The target is a putative two-component system sensor protein with an Hpt domain, from Bradyrhizobium.

Target sequence: MTDLVQFDESVYQILVSELGEEDALEVLRTFLDDTSGKFSTLATKFEDRLELRREAHSIKSSSATFGFSVLSRLCRELEVGSATMEPAQMLEMVQKMQQSFEQAVVFAETNLLKSGATAA

Starting antibody Fv, with heavy (H:) and light (L:) chains each numbered sequentially: VH: QVQLVQSGAEVKKPGASVKVSCKASGYIDIGDMLHWVRQAPGQGLEWMGRILPGPGLPKYAPRLQDRVTMTRDTSTSTVYMELSSLRSEDTAVYYCARSHLLGEDGEDFFFYWGQGTTVTVSS VL: DVVMTQSPLSLPVTLGQPASISCKSSQSLVVDEVNNSLNWFQQRPGQSPRRLIYKSSNRDSGVPDRFSGSGSGTDFTLKISRVEAEDVGVYYCMQWMHAGGTFGQGTRLEIK

Modelled complex:
């Protein structure tokens, strides 16, 4: 199993210091939901390189905000290379990005949403 | 370059409400923060609050929290500020501004201001 | 409540001379060992504000190198090494680290 998640806790704690813990968790939940939707669409529609580039830029920026540095780095690679990549390379890159995101979801659910738990 | 375009000038009577819009030319990123700042004639800048447009979570300056409401419409990339129970002292230029929550590499670390919306409260 | 206090509030300067603006926060703005959540904005007459400095000492894109920010914790300084005519305007320090945003009162820079 390739480790496709690297969480920068110092970046996340800066976010928490600016928003407060509750707001940071809500933005994190929104990020996870929004990005999941993007990957659902992205994996089936590779014909528009401008769309791929825009989505890669968006996920790069948002994943960096939460400290998911591997996902952010993969998205930057696609953003920079999308104009010249072969279709098979683009598909492989998108799949790697999706694997990294899935690991980030598991990490967030296990370590951030669970331990920062909402008091019910 | 992302631009913020605000709604036009308003003239209101005391006791009324005003709702100012701020539209981003691109889409609003999940990591964005939209601020509202006002400036009375000849005075300094006063932070009114901010909204996190992703989850729609506002936070207001304590002095205004009873009268201000901030909302967003994600489908139009627009945020709104509504100020109620207007008084003459609310006469000001109202600015929206966009910042990114975090950014280490300059490309994603920006702070942009709208053009301002003049609100005049007079009887 | 974080109070941001600027001094001086009025700053007449001769062209080509240095200028220095102080900003003091009622609470620490330290984020980590090297970062402080303190911004400096410039507002030229009749214009929207623009950011000059972020994280206390980093110049924003396009800001001339005659502008520099320094300080840590509660005490911060904006310096202009050599004032030019285009620098006329009002300068604000700003934080939003603690439970909302706060601007200083502003420092009006004028050419005397």
């Amino acid at each position: 199993m390739t480790d496709l998640v690297q969480f920068d806790e110092s970046v996340y704690q800066i976010l928490v210091s600016e928003l407060g813990e509750e707001d940071a968790l809500e933005v994190l939940r929104t990020f996870l939901d929004d990005t999941s939707g993007k990957f659902s669409t992205l994996a089936t529609k590779f014909e528009d390189r401008l769309e791929l580039r825009r989505e890669a830029h968006s996920i790069k920026s948002s994943s960096a905000t939460f400290g998911f540095s591997v996902l952010s780095r993969l998205c930057r690679e696609l953003e920079v290379g999308s104009a010249t990549m072969e279709p098979a390379q683009m598909l492989e890159m998108v799949q790697k990005m999706q694997q990294s995101f899935e690991q980030a979801v598991v990490f967030a659910e296990t370590n951030l949403l669970k331990s920062g738990a909402t008091a019910a | 370059q992302v631009q913020l375009v605000q709604s036009g000038a308003e003239v209101k009577k005391p006791g009324a409400s005003v709702k100012v819009s701020c539209k981003a030319s691109g889409y609003i990123d999940i990591g964005d923060m939209l601020h509202w700042v006002r400036q009375a004639p000849g005075q300094g800048l006063e932070w009114m609050g901010r909204i996190l447009p992703g989850p729609g979570l506002p936070k207001y300056a304590p002095r205004l929290q009873d009268r201000v409401t901030m909302t967003r419409d994600t489908s139009t990339s627009t945020v709104y500020m509504e100020l109620s129970s207007l008084r003459s002292e609310d006469t000001a230029v109202y600015y929206c501004a966009r910042s990114h929550l975090l950014g280490e590499d300059g490309e994603d670390f920006f702070f942009y201001w709208g053009q301002g919306t003049t609100v005049t409260v007079s009887s | 409540d974080v109070v941001m206090t600027q001094s001086p509030l009025s700053l007449p300067v001769t062209l080509g001379q240095p200028a220095s603006i102080s900003c003091k926060s009622s609470q620490s703005l330290v984020v980590d060992e090297v970062n402080n959540s303190l911004n400096w904005f410039q507002q030229r007459p009749g214009q929207s504000p623009r950011r000059l400095i972020y994280k206390s000492s980093n110049r924003d894109s396009g800001v001339p190198d005659r502008f520099s920010g320094s300080g840590s914790g509660t005490d911060f300084t904006l310096k202009i090494s050599r004032v030019e005519a285009e620098d006329v305007g009002v300068y604000y320090c700003m934080q939003w680290m603690h439970a909302g945003g706060t601007f200083g009162q502003g420092t009006r820079l004028e050419i005397k």

All structures and binding effects described here are computed predictions, not measurements.

The first variant carries H:I30L and H:L101I, and its predicted binding is essentially unchanged. H:Leu30 still rests against the target's Thr30 and Phe31 but no longer reaches Ser62, while H:Ile101 keeps target Leu15 and Leu19 and adds Glu18. Both swaps preserve size and hydrophobicity, which probably explains why they are tolerated. The starting design remains the incumbent, the best design so far and the basis for the next variant.

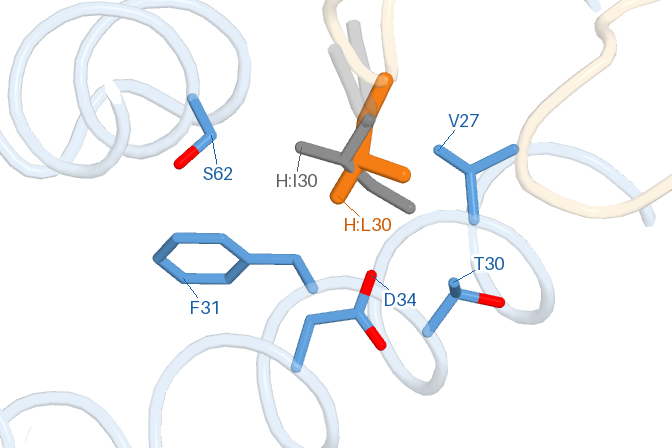
H:I30L is shown with the old side chain in gray, the new one in orange, and target residues including Thr30, Phe31 and Ser62 in blue. In every panel, a dashed line is a polar contact in that particular model; the text counts only contacts that most of the models share.

Combining H:D29T with H:R50H reduces predicted binding. In the incumbent, H:Asp29 hydrogen-bonds to target Ser61 and H:Arg50 forms a salt bridge with target Asp23. The variant cannot be placed reliably on the target, so its contacts are unknown. Histidine is shorter than arginine and mostly uncharged, making loss of the bridge plausible, but either mutation could be responsible.

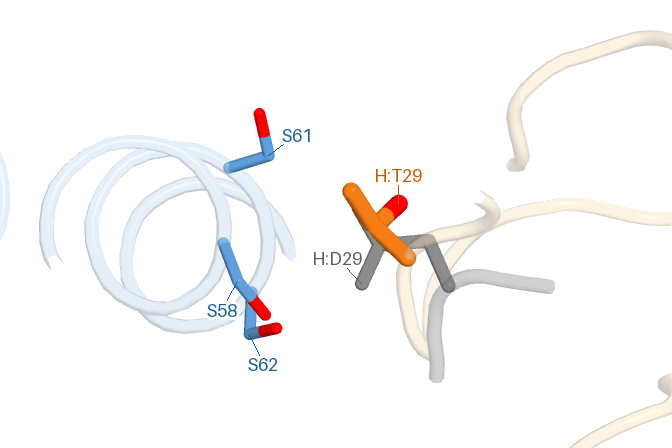
H:D29T is shown beside target Ser58, Ser61 and Ser62.

A variant with H:R50S and H:D108I ranks far worse. Again the model yields no trustworthy complex. Serine cannot replace the charge pairing of H:Arg50 with target Asp23, whereas H:Asp108 only grazes target Ser61 to begin with. Suspicion therefore falls on losing the arginine, although that change is not tested alone.

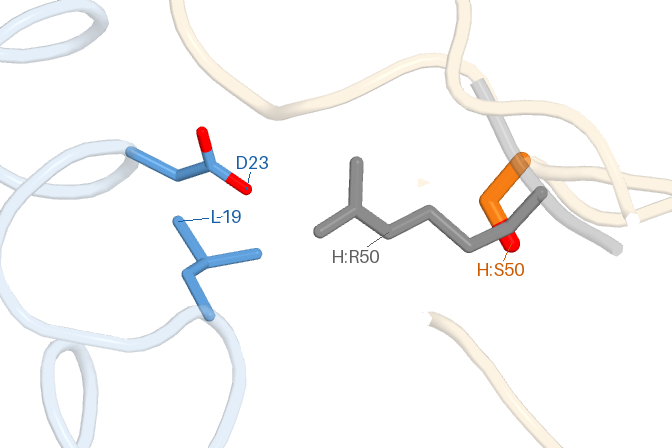
H:R50S is shown with target Leu19 and Asp23.

With H:D108S and L:M97F, predicted binding stays about level, and the incumbent stands. H:Ser108 gives up the faint contact with target Ser61, and L:Phe97 skims target Ser17 where methionine skimmed Ser17 and Glu18. The aspartate appears dispensable here, which strengthens the case that H:Arg50 matters.

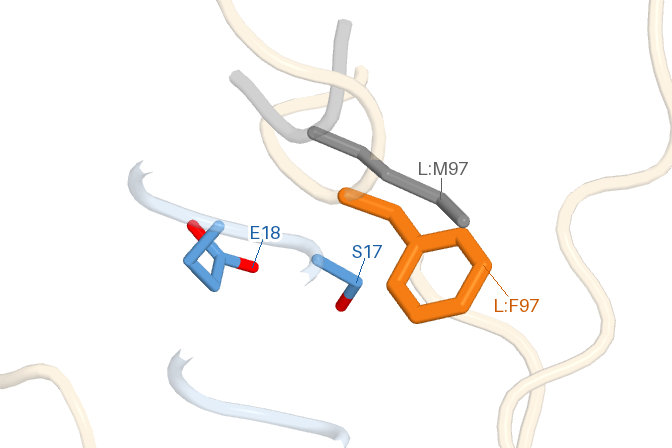
L:M97F is shown next to target Ser17 and Glu18.

The pair H:G54K and H:G103S is predicted to boost binding greatly. H:Gly54 only brushed target Thr30, but lysine reaches target Asp34 and forms a salt bridge. H:Ser103 lightly touches target Ala64 and Thr65, where glycine had no lasting contact. Elsewhere, target Val27 trades H:Pro55 for H:Ile30, H:Asp108 hydrogen-bonds to target Ser61, and the backbones of L:His98 and target Ser17 form a hydrogen bond. The new charge pair is an attractive explanation, though the credit belongs to both mutations together. This variant becomes the incumbent.

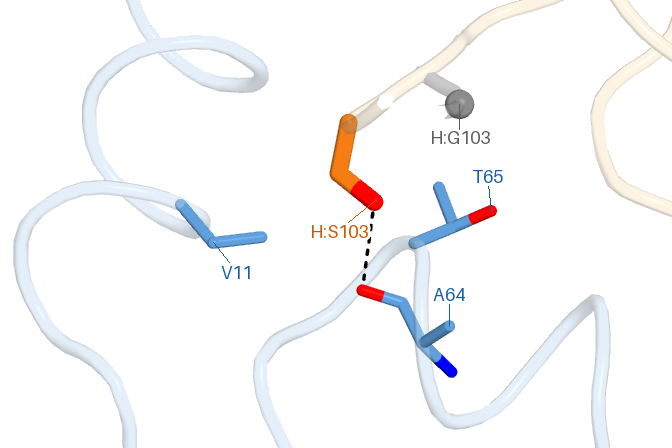
H:G103S is shown with target Val11, Ala64 and Thr65.

Adding H:G31N and H:E104A improves predicted binding. Neither old residue engaged the target consistently. Now H:Asn31 hydrogen-bonds to target Thr65 and the backbone of Ser61, and H:Ala104 just reaches Thr65. Neighboring H:Ser103 also settles against target Ile14 and Leu15 and bonds to the Thr65 backbone. A small amide suits this polar patch, and removing the glutamate may let the loop sit closer. Both mutations are carried forward.

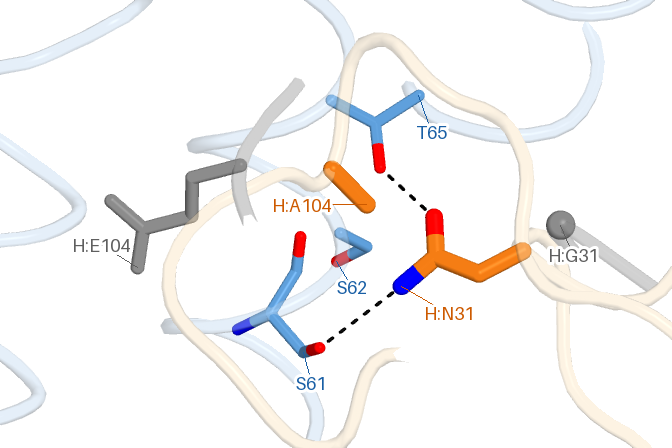
H:G31N and H:E104A are shown near target Ser61, Ser62 and Thr65.

Together, H:L57G, H:L102H and L:A99I sharply reduce predicted binding. Glycine removes the packing of H:Leu57 against target Asp23 and Glu26. H:His102 keeps the backbone hydrogen bond to target Glu18 but shifts its packing from Glu18 to Ile14, and H:Ser103 loses its hold on target Ile14, Leu15 and Thr65. L:Ile99 gains contact with target Leu19 and Gly20, which alanine lacked, yet this apparently cannot offset the losses. None of the mutations is kept.

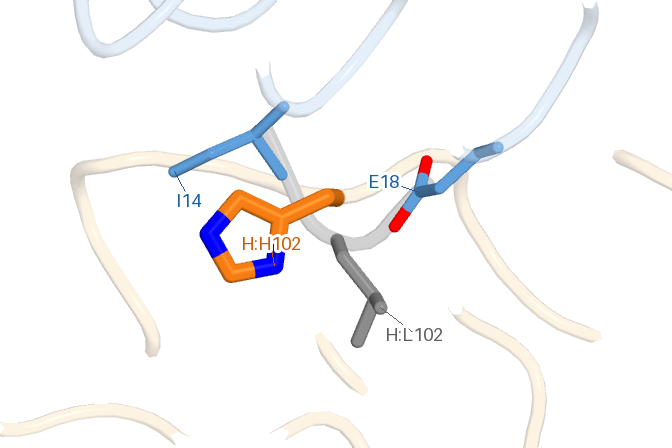
H:L102H is shown alongside target Ile14 and Glu18.

The variant bearing H:I30K and H:P55K ranks far worse than the incumbent. H:Ile30 had nestled among target Val27, Thr30, Phe31 and Ser62, with H:Pro55 against Thr30. No dependable binding geometry emerges for the lysines. A likely cost is putting a charge into a largely nonpolar patch, though replacing proline may also loosen its loop.

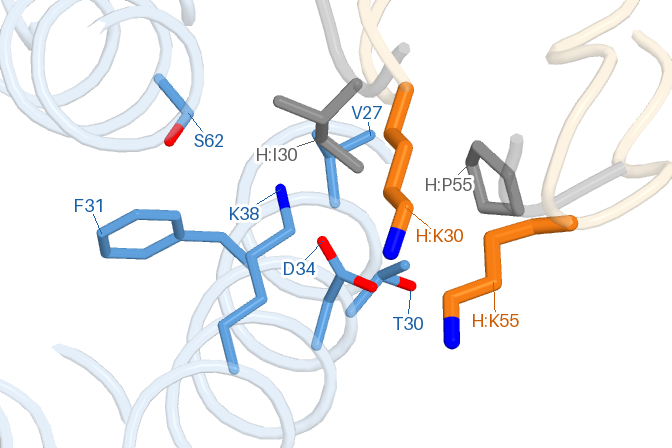
H:I30K and H:P55K are laid onto the earlier design's pose, with target Val27, Thr30, Phe31, Asp34, Lys38 and Ser62.

Introducing H:N31F, L:M97L and L:A99G is predicted to diminish binding substantially. H:Phe31 exchanges the hydrogen bonds to target Ser61 and Thr65 for packing against Val27, Ser62, Thr65 and Phe66. Meanwhile H:Ile30 loses target Val27 and Ser62, and H:Leu101 loses Thr65, suggesting that the ring crowds its neighbors. The light-chain changes look milder: L:Leu97 grazes target Ser17 as methionine did, and L:Gly99 lightly meets the target from Ser17 to Gly20. The incumbent stays.

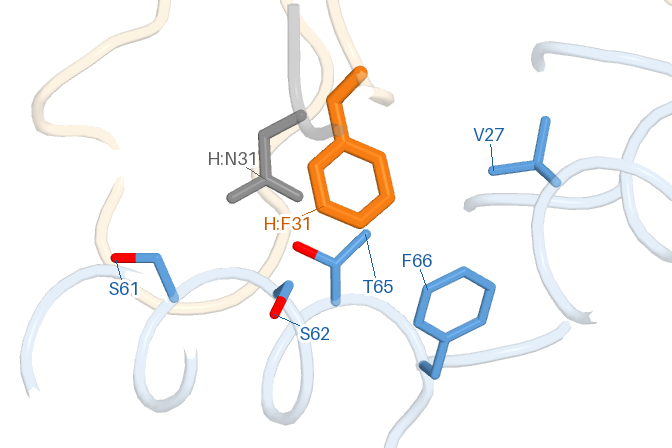
H:N31F is shown among target Val27, Ser61, Ser62, Thr65 and Phe66.

When H:L101E is paired with H:L102M, predicted binding is reduced. H:Leu101 lay against target Leu15, Glu18, Leu19 and Thr65, but glutamate finds no stable partner, plausibly because an acid fits poorly beside leucines and another acid. H:Met102 takes up target Leu15 and Leu19 while abandoning the packing and backbone bond to Glu18. H:Ala104 gains target Ala64, but H:Ser103 again lets go of Ile14, Leu15 and Thr65.

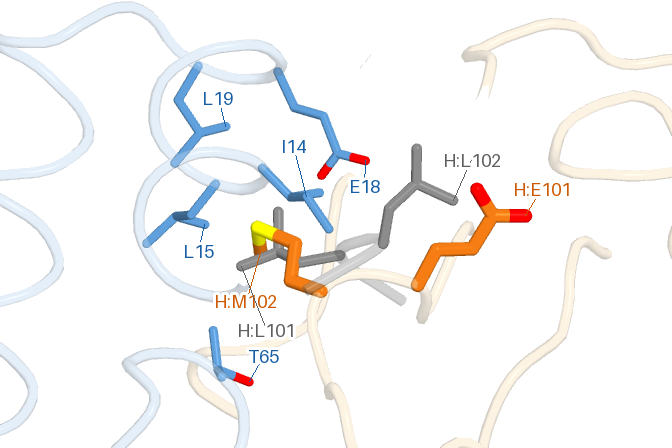
H:L101E and H:L102M are shown with target Ile14, Leu15, Glu18, Leu19 and Thr65.

A variant combining H:F109N, L:S37L and L:A99G ranks better. L:Leu37 lies against target Ser17 and Glu18, where serine made no regular contact. More of the light chain engages too, with L:Val31 meeting target Gln13 and both L:Asn35 and L:Lys55 meeting Ile14. L:Gly99 skims target Ser17 through Gly20, while neither H:Phe109 nor H:Asn109 holds a contact, so any effect there is presumably indirect. Leucine's reach and glycine's small size may together let the light chain fit the target helix more closely. All three mutations enter the incumbent.

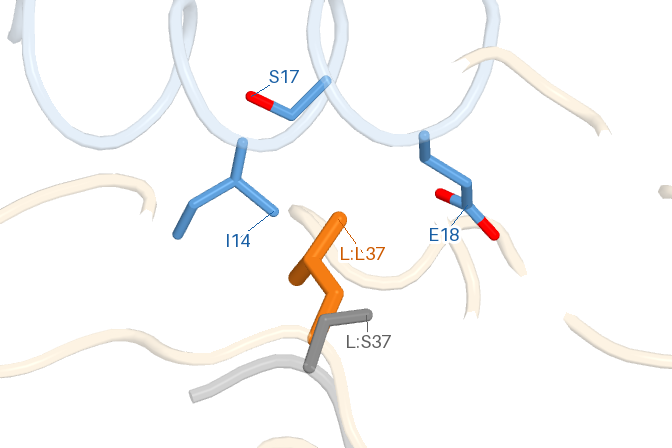
L:S37L is shown beside target Ile14, Ser17 and Glu18.

The mutations H:N31H and L:G99Y reduce predicted binding. H:Asn31 both hydrogen-bonds to and presses against target Thr65 in the incumbent, whereas histidine only brushes Ser61, Ser62 and Thr65. L:Tyr99 loses even glycine's faint contacts. H:Leu101 picks up target Glu18, but L:Lys55 leaves Ile14. Neither larger side chain seems to find a useful fit.

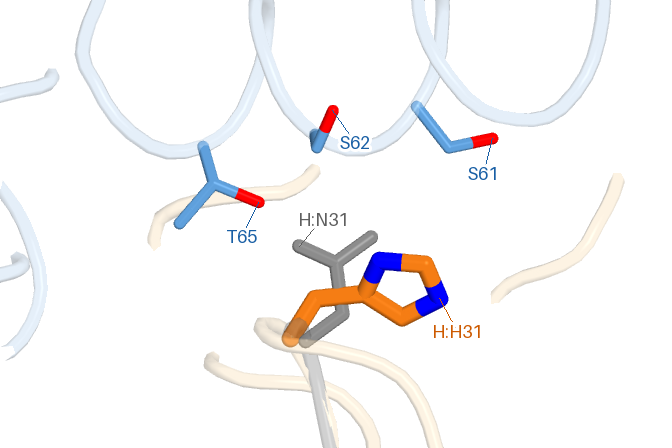
H:N31H is shown with target Ser61, Ser62 and Thr65.

Making H:I30V, L:N35Q and L:H98Q leaves predicted binding effectively unchanged. H:Ile30 by now contacts target Val27, Thr30, Phe31, Ser62 and Phe66, and the smaller valine retains Thr30 and the phenylalanines. L:Gln35 keeps target Ile14, and L:Gln98 preserves the main-chain bond to Ser17, which needs no particular side chain. New packing on target Ser10, Ser17 and Thr30 may balance the loss of the H:Asn31 bond to Thr65 and the H:Ser103 contact with Leu15. The incumbent is retained.

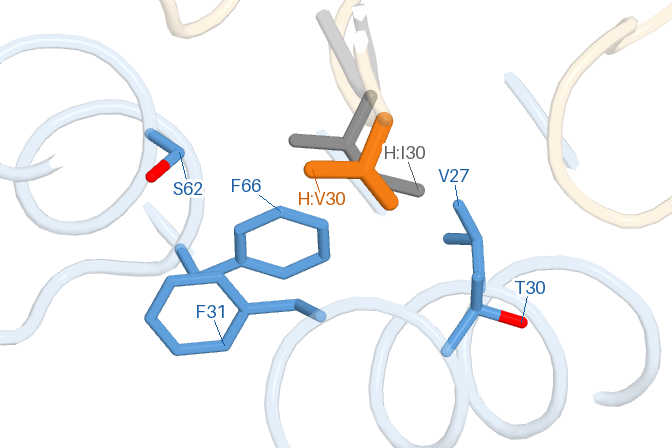
H:I30V is shown among target Val27, Thr30, Phe31, Ser62 and Phe66.

With H:G106D and L:N35Q, the design ranks about the same and is not adopted. H:Asp106, like the glycine before it, has no persistent target partner, and L:Gln35 again stands in for asparagine against target Ile14. Nearby changes seem to cancel: target Glu18 passes from L:Leu37 to H:Leu101, L:Lys55 loses Ile14, and L:Val31 and L:Asp32 gain target Ser17 and Ser10, respectively.

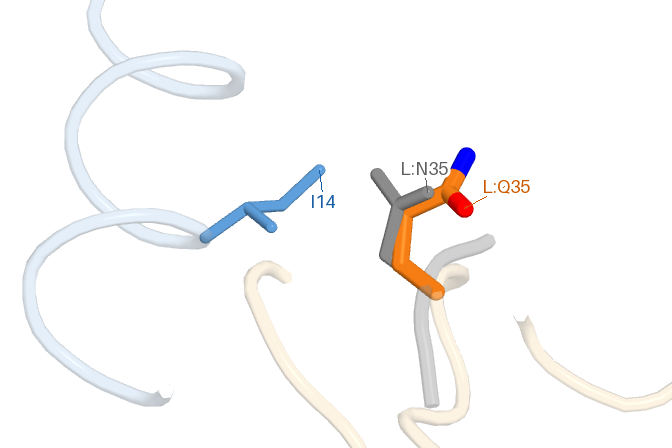
L:N35Q is shown next to target Ile14.

For H:I30V, H:P55A and L:H98Q together, predicted binding is about unchanged. H:Val30 again keeps target Thr30, Phe31 and Phe66, and H:Ala55 covers Thr30 as proline did. L:Gln98 makes backbone bonds to target Glu18 as well as Ser17, and L:Val31 gains Ser17. Contacts lapse between H:Met33 and target Glu18, H:Ser103 and Leu15, and H:Asp108 and Ser61. Proline thus appears nonessential, but the incumbent keeps its place.

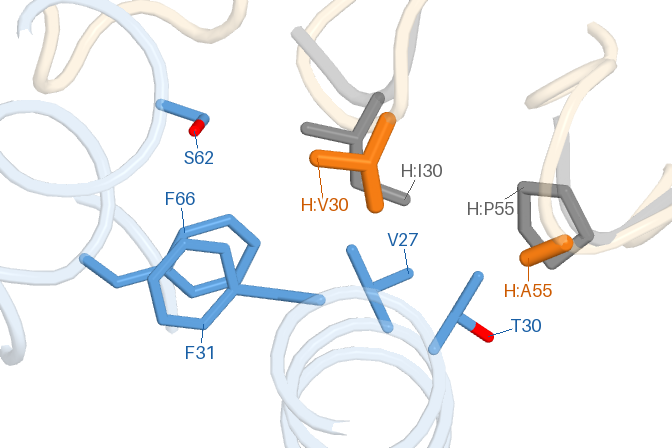
H:I30V and H:P55A are shown with target residues including Thr30, Phe31 and Phe66.

Pairing H:I30L with H:L57R is predicted to diminish binding markedly. H:Leu30 keeps target Phe31 and meets Asp34, but gives up Val27, Thr30, Ser62 and Phe66. H:Arg57 turns leucine's packing on target Asp23 and Glu26 into salt bridges, and H:Asn31, H:Leu52 and H:Lys54 gain some packing. Exposed salt bridges do not always repay the cost of shedding water, and H:Arg50 already serves Asp23. H:I30L was tolerated in the first variant, so either the arginine is costly or leucine fits less well now that isoleucine has more contacts to lose.

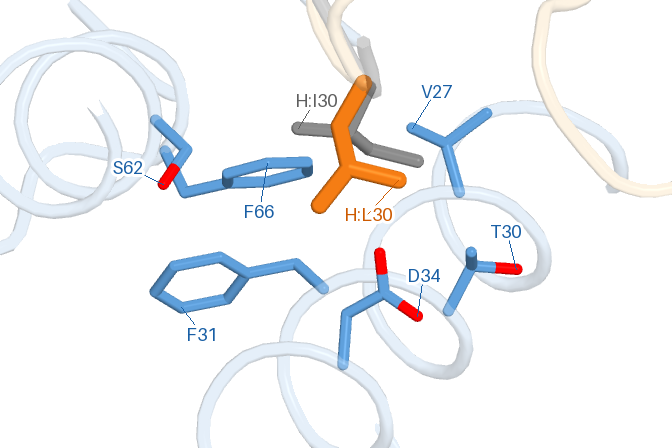
H:I30L is shown with target Val27, Thr30, Phe31, Asp34, Ser62 and Phe66.

The variant with H:I30N and H:S103Y ranks worse. H:Asn30 stays on target Thr30 and Phe31 and hydrogen-bonds to Asp34, but loses Val27, Ser62 and Phe66. H:Tyr103 keeps neither serine's packing against target Val11, Ile14 and Leu15 nor its bond to the Thr65 backbone. Packing by H:Asn31 on Thr65 and L:Lys55 on Ile14 also disappears. A polar group in a nonpolar patch and a large ring in a tight space could each contribute.

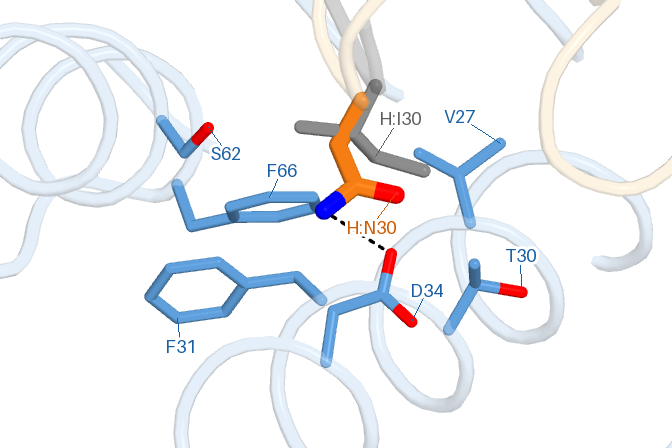
H:I30N is shown among target Val27, Thr30, Phe31, Asp34, Ser62 and Phe66.

The best design overall is the incumbent carrying H:G31N, H:G54K, H:G103S, H:E104A, H:F109N, L:S37L and L:A99G. It ranks far better than the starting design, and its interface is predicted with confidence.

Final sequence: VH: QVQLVQSGAEVKKPGASVKVSCKASGYIDINDMLHWVRQAPGQGLEWMGRILPKPGLPKYAPRLQDRVTMTRDTSTSTVYMELSSLRSEDTAVYYCARSHLLSADGEDNFFYWGQGTTVTVSS VL: DVVMTQSPLSLPVTLGQPASISCKSSQSLVVDEVNNLLNWFQQRPGQSPRRLIYKSSNRDSGVPDRFSGSGSGTDFTLKISRVEAEDVGVYYCMQWMHGGGTFGQGTRLEIK

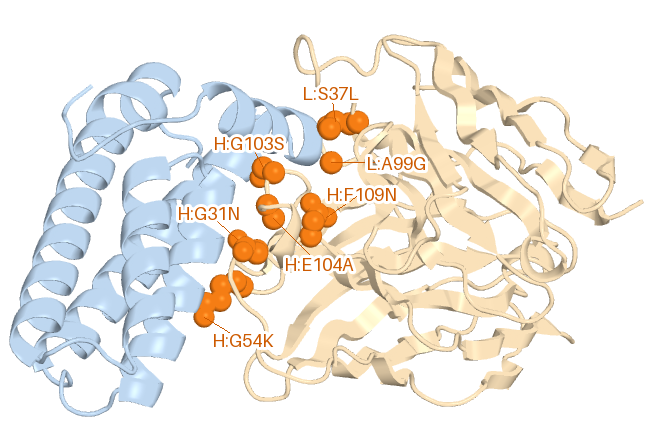
The whole final complex is shown with the target in pale blue, the binder in pale orange, and side chains that differ from the start as orange spheres.

The predictions favor a binder that covers this target's nonpolar patches with aliphatic side chains. H:Ile30 sits against target Val27, Phe31 and Phe66, with valine an acceptable substitute, while H:Leu101 covers Leu15 and Leu19 and H:Leu52 joins it on Leu19. The target's acids are met by H:Arg50 and H:Lys59 at Asp23 and by H:Lys54 at Asp34, with uncharged H:Leu57 lying across Asp23 and Glu26.

Around target Thr65, the favored residues are small hydrogen-bonding ones, H:Asn31 and H:Ser103. Along the target helix from Gln13 to Glu18, the favored arrangement has packing from H:Leu102, L:Val31, L:Asn35 and L:Leu37, hydrogen bonds from L:Trp96 and the L:His98 backbone, and a very small residue such as L:Gly99.

Because the mutations come in groups, the cautions are inferences. The predictions argue against replacing H:Arg50, putting charged or polar residues in place of H:Ile30 or H:Leu101, swapping H:Leu57 for glycine or arginine, and adding bulk at H:Asn31, H:Ser103 or L:Gly99. They favor new contacts that leave the main existing ones in place.